The target is a stress responsive A/B barrel domain from Actinomycetes: MITHVVLFRFRPDARRHLESARAALASLDGQVPELRSISVGVNVLASDRAYDLGLVAQFDDLDALAAYRAHPAHRAVAATVDDHCTSTISVDYES

The starting binder is a nanobody, numbered sequentially rather than by an antibody scheme: DVQLQASGGGSVQAGGSLRLSCVASQNLSSRTFLGWYRQVPGSQRERVALIYLDLTGYAGSVEGRFTISRDNAKNSIYLQMNNLKPEDSAVYYCRAIKKRDYWGQGTQVTVSS

Computed backbone of the complex, before any changes:
């Protein structure tokens, strides 16, 4: 099992779109066969190191993660969300 | 199946404007990625603009000049193209992304210098 974690920091002028971005990422559930689970949330605690939006997703293995990243639905969501971000960071770990 | 009908292409001089329309054969939720892609001969189709709810994204080459919008009552999306350049000449395709991809048949845009 692979756990995929991504944090997104938005431009200040794009933060009005955080809920729509959350919904777009969450919509991948049920669209991508290799995606076992996904949880997406908007940050609720302000701090100097806080990001604005986060996701946690799970896959059977690294091949499933690669298929998810190549999937047309994921590519559309990623391209659209990334247009609003100043920083995106991630970690992938065995779980 | 969803069918997509694109229209509004044509010939225009550089600096001009065009508005593309795409009508879906059935009601599409605003929770469906819809958008415009374009293709020049010999190249792959490239993303121009996408919309999901109020979230829009643009290719860098068109940002600030093109605007995507949606009219759910008419099952339509639009691409307003301003300050057109010869590099924008292509066949423009609308696309709906769900579990399956749905593509329109395209509309030609030709921009002359």
């Amino acid at each position: 099992m692979i756990t995929h974690v991504v944090l997104f920091r938005f431009r200040p002028d794009a933060r009005r779109h955080l809920e729509s971005a959350r919904a777009a990422l969450a919509s991948l559930d049920g669209q991508v066969p290799e995606l076992r689970s996904i949880s997406v949330g908007v940050n609720v605690l302000a701090s100097d190191r806080a990001y604005d939006l986060g996701l946690v997703a799970q896959f059977d293995d690294l091949d499933a993660l690669a298929a998810y990243r190549a999937h047309p639905a994921h590519r559309a969501v990623a391209a659209t969300v990334d247009d609003h971000c100043t920083s995106t960071i991630s970690v992938d770990y065995e779980s | 199946d969803v069918q997509l009908q694109a229209s509004g292409g044509g010939s225009v001089q550089a600096g001009g404007s065009l508005r593309l329309s795409c009508v879906a054969s059935q009601n599409l939720s605003s929770r469906t990625f819809l958008g415009w892609y374009r293709q020049v001969p010999g190249s792959q189709r490239e993303r121009v603009a996408l919309i999901y709810l109020d979230l829009t994204g643009y290719a860098g080459s068109v940002e600030g000049r093109f605007t995507i919008s949606r009219d759910n009552a008419k099952n339509s999306i639009y691409l307003q193209m301003n300050n057109l350049k010869p590099e924008d000449s292509a066949v423009y395709y609308c696309r709906a992304i769900k579990k399956r991809d749905y593509w329109g048949q395209g509309t030609q845009v030709t921009v002359s210098s």

The site is largely helical. One side is formed by the target's S20, A21, A23, A24 and S27, and the other by its stretch from P72 to H84, including A73, A76, V77, T80 and V81. The nanobody meets this alanine-rich surface mainly through CDR2, with help from F33 in CDR1, I97 in CDR3 and a salt bridge from framework R47 to the target's D83. All structures and binding outcomes here come from computation, not experiment. Each mutant is compared with the working design, the best sequence up to that point.

The first mutant is L55F, in CDR2, where the leucine rests against the target's H17, A21, T80 and H84. The change is predicted to hurt binding. The phenylalanine leaves H17 and adds S20, A24 and V81, while the binder's F33 loses the target's A24 and T80. The larger ring may fit only by displacing its neighbours, and the leucine is kept.

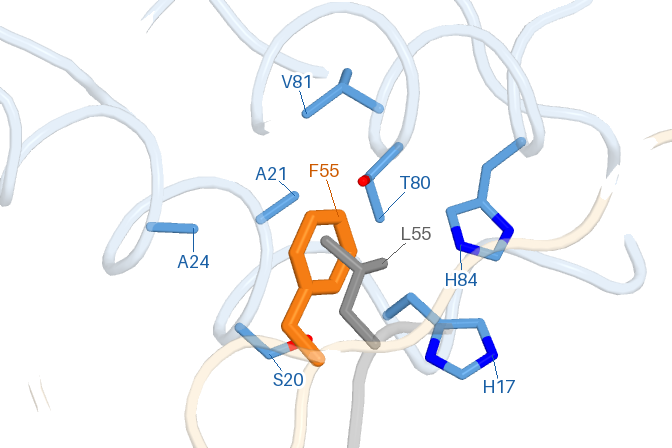
L55F beside the target's H17, A21, A24, T80 and H84, with the old side chain gray, the new one orange and target residues blue. Only one of the repeated predictions is pictured each time, with dashes for its possible hydrogen bonds; only those that persist from model to model count as bonds in the text.

F33I replaces the CDR1 ring that lies across the target's A24, A76, V77 and T80. Against the target, it makes for a worse binder in the prediction. The isoleucine reaches only A73 and V77, and although the binder's Y52 gains hydrogen bonds to the target's S27 and Q31, the binder's L53 and D54 lose contacts. In this setting the smaller residue probably covers too little surface, so F33 stays.

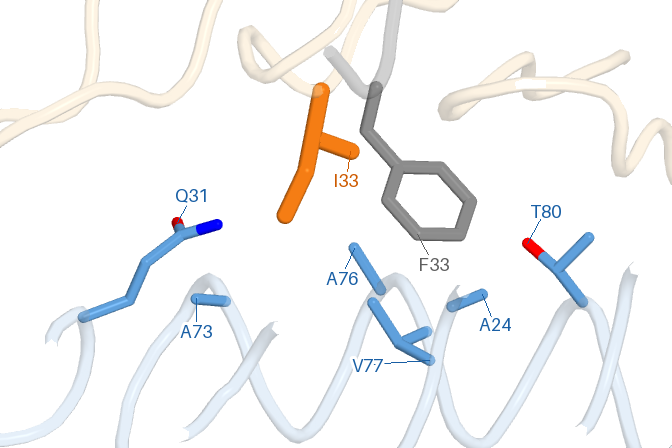
F33I with the target's A24, A73, A76, V77 and T80.

K98Y alters a CDR3 lysine that only grazes the target's Q31. With it, the modelled complex seems about as tightly bound. The tyrosine lies against Q31, and the binder's K99 gains a backbone hydrogen bond to the same residue. These peripheral additions apparently count for little and are not carried forward.

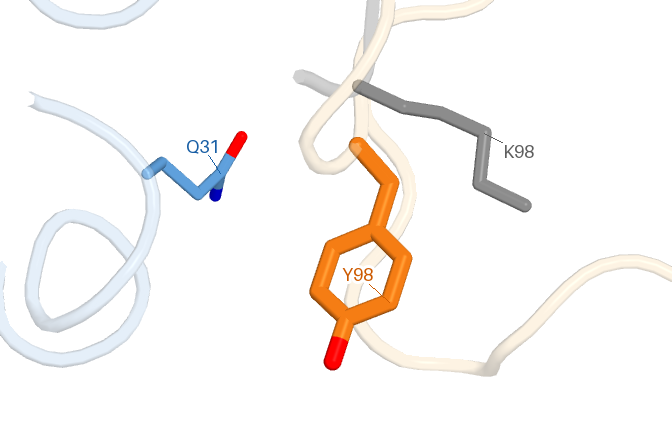
K98Y next to the target's Q31.

F33N puts a small amide in place of the ring covering the target's A24, A76, V77 and T80. Here predicted binding suffers severely, and no reliable bound arrangement emerges. Asparagine would plausibly pay to shed its water while finding few hydrogen-bond partners on this mostly nonpolar patch. The replacement is dropped.

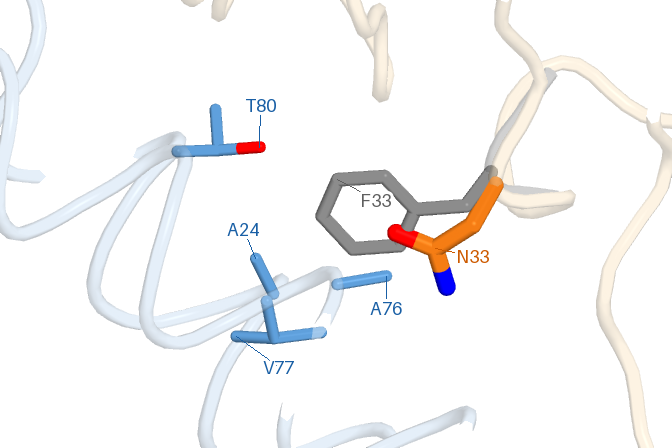
F33N with the target's A24, A76, V77 and T80.

G57L adds a side chain in CDR2, where glycine makes only faint contact with the target's T80 and D83. The mutant's computed affinity is about the same as the working design's. The leucine settles against A79, T80 and D83, but the binder's R47 loses both its contact with A79 and its salt bridge. One interaction seems to be traded for another, and the glycine remains.

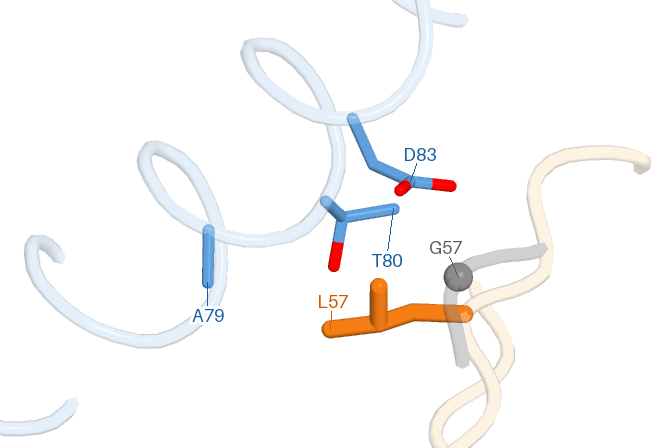
G57L with the target's A79, T80 and D83.

R31K/T56I changes a CDR1 arginine that brushes the target's A23 and a CDR2 threonine whose backbone hydrogen-bonds to the target's H84. With both swapped in, the nanobody is expected to bind much as before. K31 finds no lasting partner, and I56 keeps the backbone bond, which needs no particular side chain. The separate effects cannot be told apart, and the pair is not retained.

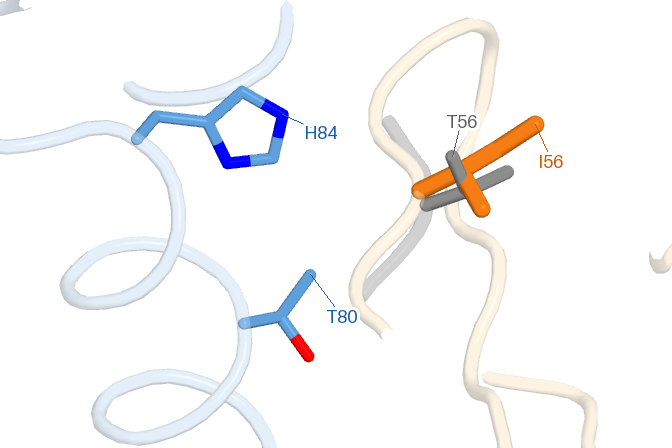
The T56I replacement of R31K/T56I, with the target's T80 and H84.

L55I substitutes an isomer for the leucine touching the target's H17, A21, T80 and H84. The change is predicted to hurt binding badly, leaving the nanobody without a dependable placement. Since size and hydrophobicity hardly differ, shape is the likely cause: isoleucine branches next to the backbone and may not reach between the helices as leucine does. L55 stays.

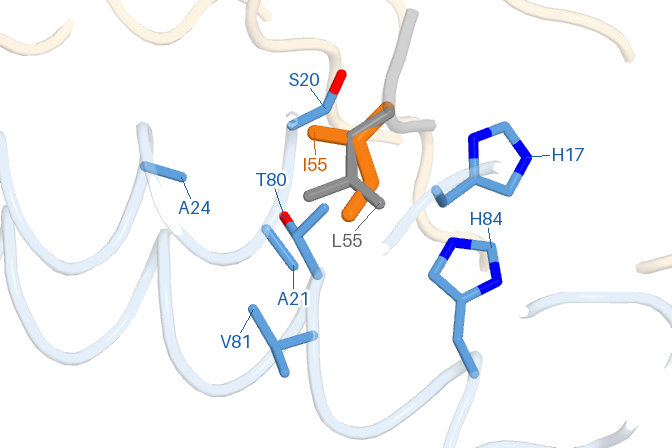
L55I among the target's H17, S20, A21, A24, T80, V81 and H84.

Y52V shortens a CDR2 residue that leans on the target's A23, A24 and S27. Against the target, this makes for a better predicted binder. The valine contacts A24, V77 and T80, bridging the two sides of the site, while the binder's F33 shifts toward the target's A73 and its L53 picks up A23. A compact nonpolar group probably sits between the helices more comfortably than tyrosine. Y52V becomes the working design.

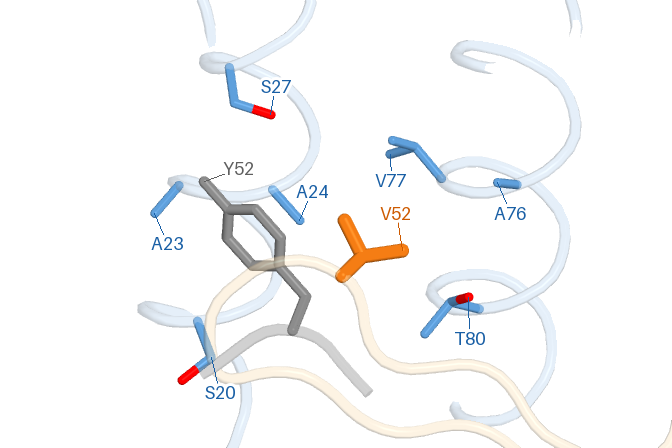
Y52V with the target's A23, A24, S27, V77 and T80.

F33R/R95K alters the CDR1 ring, now against the target's Q31, A73 and V77, and a CDR3 arginine that just reaches the target's P72. With this pair, the modelled complex seems far more loosely bound and has no trustworthy geometry. A charge on the nonpolar patch is the likelier culprit, in keeping with F33N, although R95K may contribute. Both are discarded.

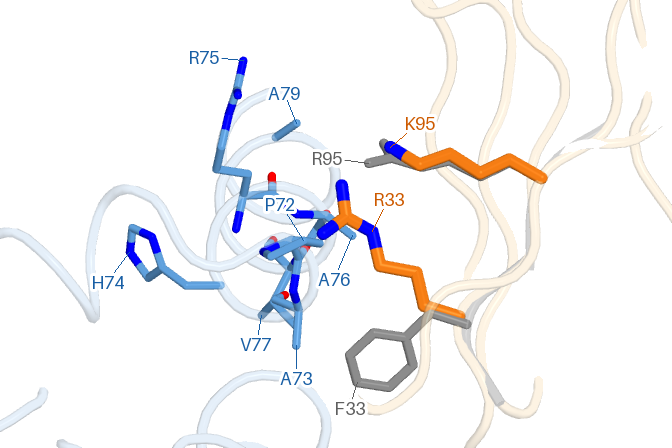
F33R/R95K laid onto the earlier design's pose, near the target's P72, A73, A76 and V77.

L55R brings a charge to the leucine's position, now surrounded by the target's H17, S20, A21, T80, V81 and H84. Predicted binding suffers greatly, and the nanobody cannot be placed with confidence. Arginine is presumably too long and too polar for a recess that disfavors even other hydrophobic residues. The working design is unchanged.

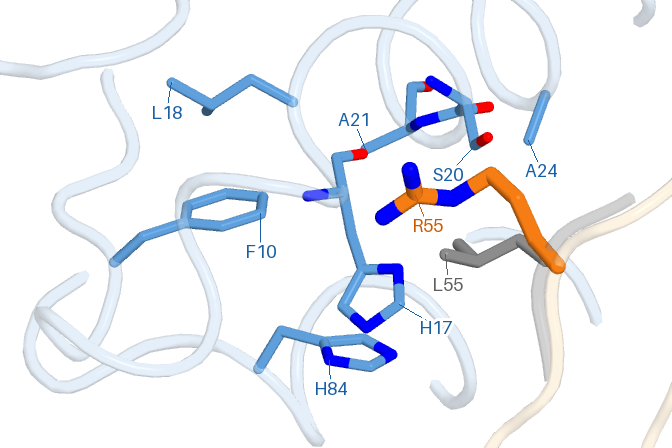
L55R laid onto the earlier design's pose, near the target's H17, S20, A21, A24 and H84.

L55I is next made in the Y52V background, replacing the leucine in that same recess. Its computed affinity is much lower than the working design's, again without a credible bound structure. The apparent need for leucine's shape thus holds with either tyrosine or valine at binder position 52, and L55 is kept.

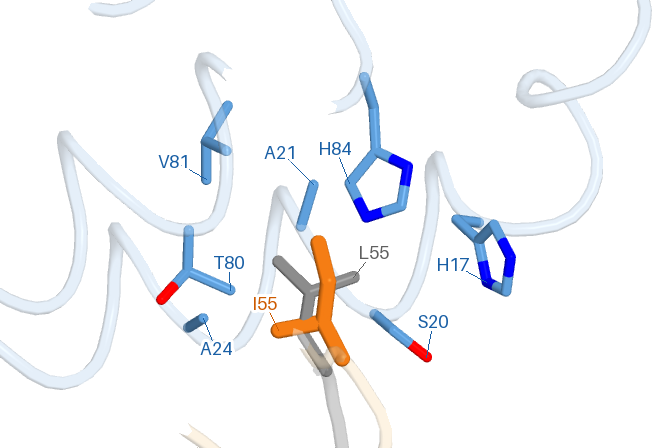
L55I in the Y52V background, with the target's H17, S20, A21, T80, V81 and H84.

T56I, now alone, replaces the threonine whose backbone bonds to the target's H84. Swapping it in yields what is predicted to be a stronger binder. The backbone bond persists and the binder's L55 loses the target's H17, so the contacts do not explain the gain. The earlier neutral result could reflect either R31K or the presence of Y52. The working design is now Y52V/T56I.

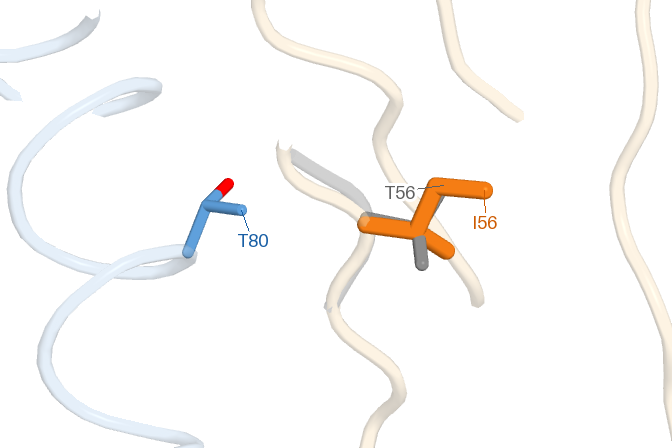
T56I beside the target's T80.

V52S puts a hydroxyl where the valine now touches the target's A24, A76, V77 and T80. The change is predicted to hurt binding substantially. Serine keeps V77 and T80 and even hydrogen-bonds to the latter, but loses both alanines. The polar bond apparently cannot repay the lost nonpolar packing, so the valine stays.

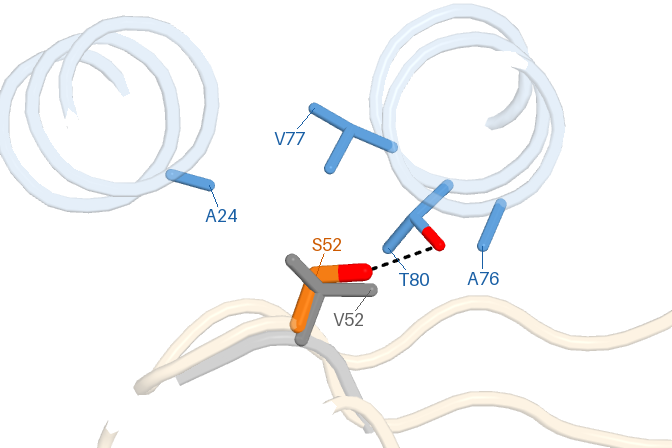
V52S with the target's A24, A76, V77 and T80.

L55P/Y58H changes two CDR2 residues, the leucine against the target's S20, A21, T80, V81 and H84 and a tyrosine whose backbone bonds to the target's D83. Against the target, the pair makes for a far worse modelled binder, with no convincing docked position. Proline could both empty the recess and distort the loop, though the histidine's share is unknown. Neither is adopted.

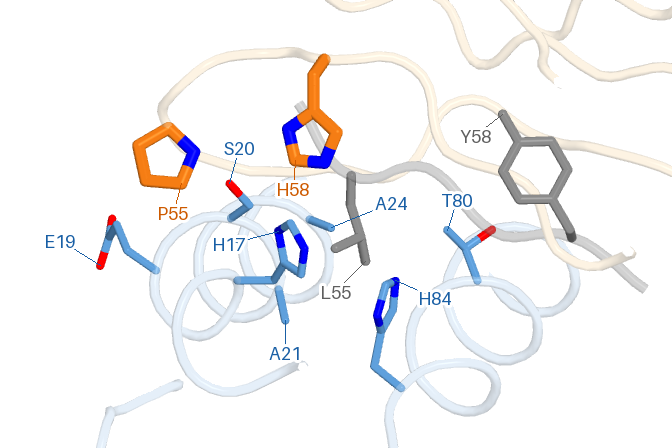
L55P/Y58H laid onto the earlier design's pose, near the target's S20, A21, A24, T80 and H84.

F33I/R95T replaces the CDR1 ring, by now on the target's A73 and V77, and the CDR3 arginine that skims the target's P72. With these replacements, the predicted complex seems more tightly bound. I33 contacts A73 and A76, while T95 has no consistent target contact. The binder's R31 gains a hydrogen bond to the backbone of the target's D29, its K99 a backbone bond to H71, and its D101 a contact with P72. Two smaller residues may let CDR1 and CDR3 approach more closely, and V52 now covers surface that F33 once held. F33I alone was unfavorable in the starting design, so neither replacement can take sole credit. Both join the working design.

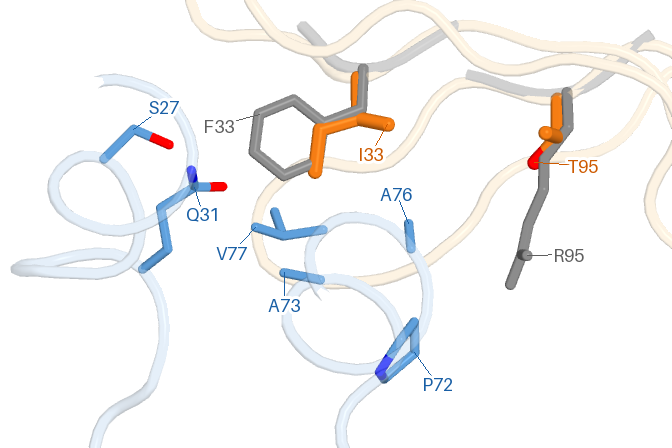
F33I/R95T with the target's P72, A73, A76 and V77.

L50H changes a CDR2 leucine resting on the target's A76. Predicted binding is essentially unaffected. The histidine keeps A76 and adds T80, but the binder's I33 loses A76 and its R31 loses the bond to D29. The gains and losses may cancel, and the leucine is retained.

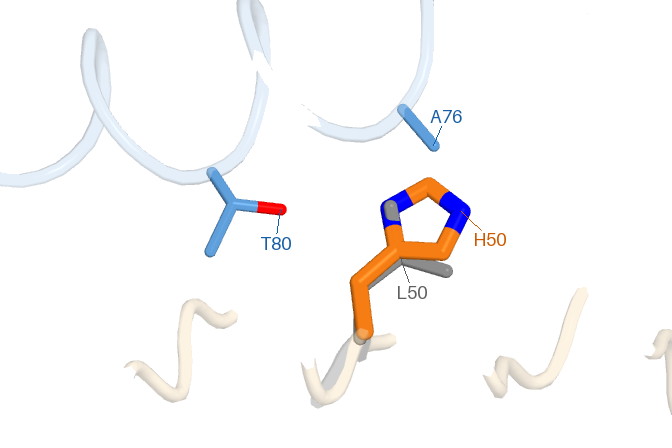
L50H with the target's A76 and T80.

The best design overall is F33I/Y52V/T56I/R95T, which has a confidently modelled interface and is predicted to bind far better than the starting nanobody: DVQLQASGGGSVQAGGSLRLSCVASQNLSSRTILGWYRQVPGSQRERVALIVLDLIGYAGSVEGRFTISRDNAKNSIYLQMNNLKPEDSAVYYCTAIKKRDYWGQGTQVTVSS

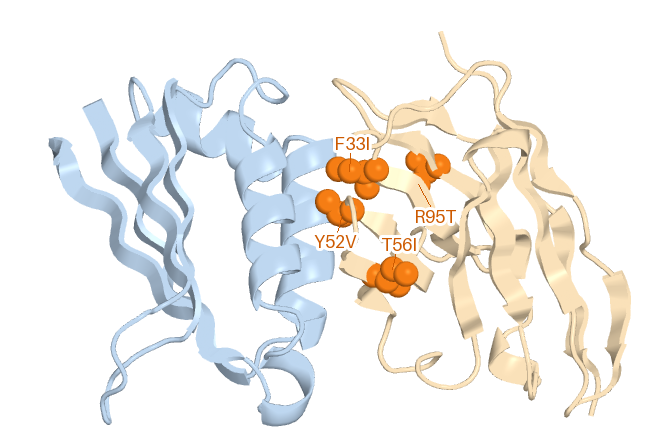
The final complex, with the target pale blue, the binder pale orange and side chains that differ from the start as orange spheres.

For this target, the predictions favor well-fitted nonpolar side chains between the helices. Binder position 55 prefers leucine, set against the target's S20, A21, A24, T80, V81 and H84, over phenylalanine and especially over isoleucine or arginine. Position 52 does best with a compact valine on the target's A24, V77 and T80. Position 33 favors a hydrophobic residue near the target's A73 and A76, with isoleucine preferred only in the company of V52, I56 and T95.

Around this core, the favored design keeps backbone hydrogen bonds from its I56 and Y58 to the target's H84 and D83, the salt bridge from its R47, and CDR3 contacts with the target's H71, P72 and A73. The predictions argue against polar or charged residues at binder positions 33, 52 and 55, and show no reward for the extra contacts tried at 50, 57 and 98.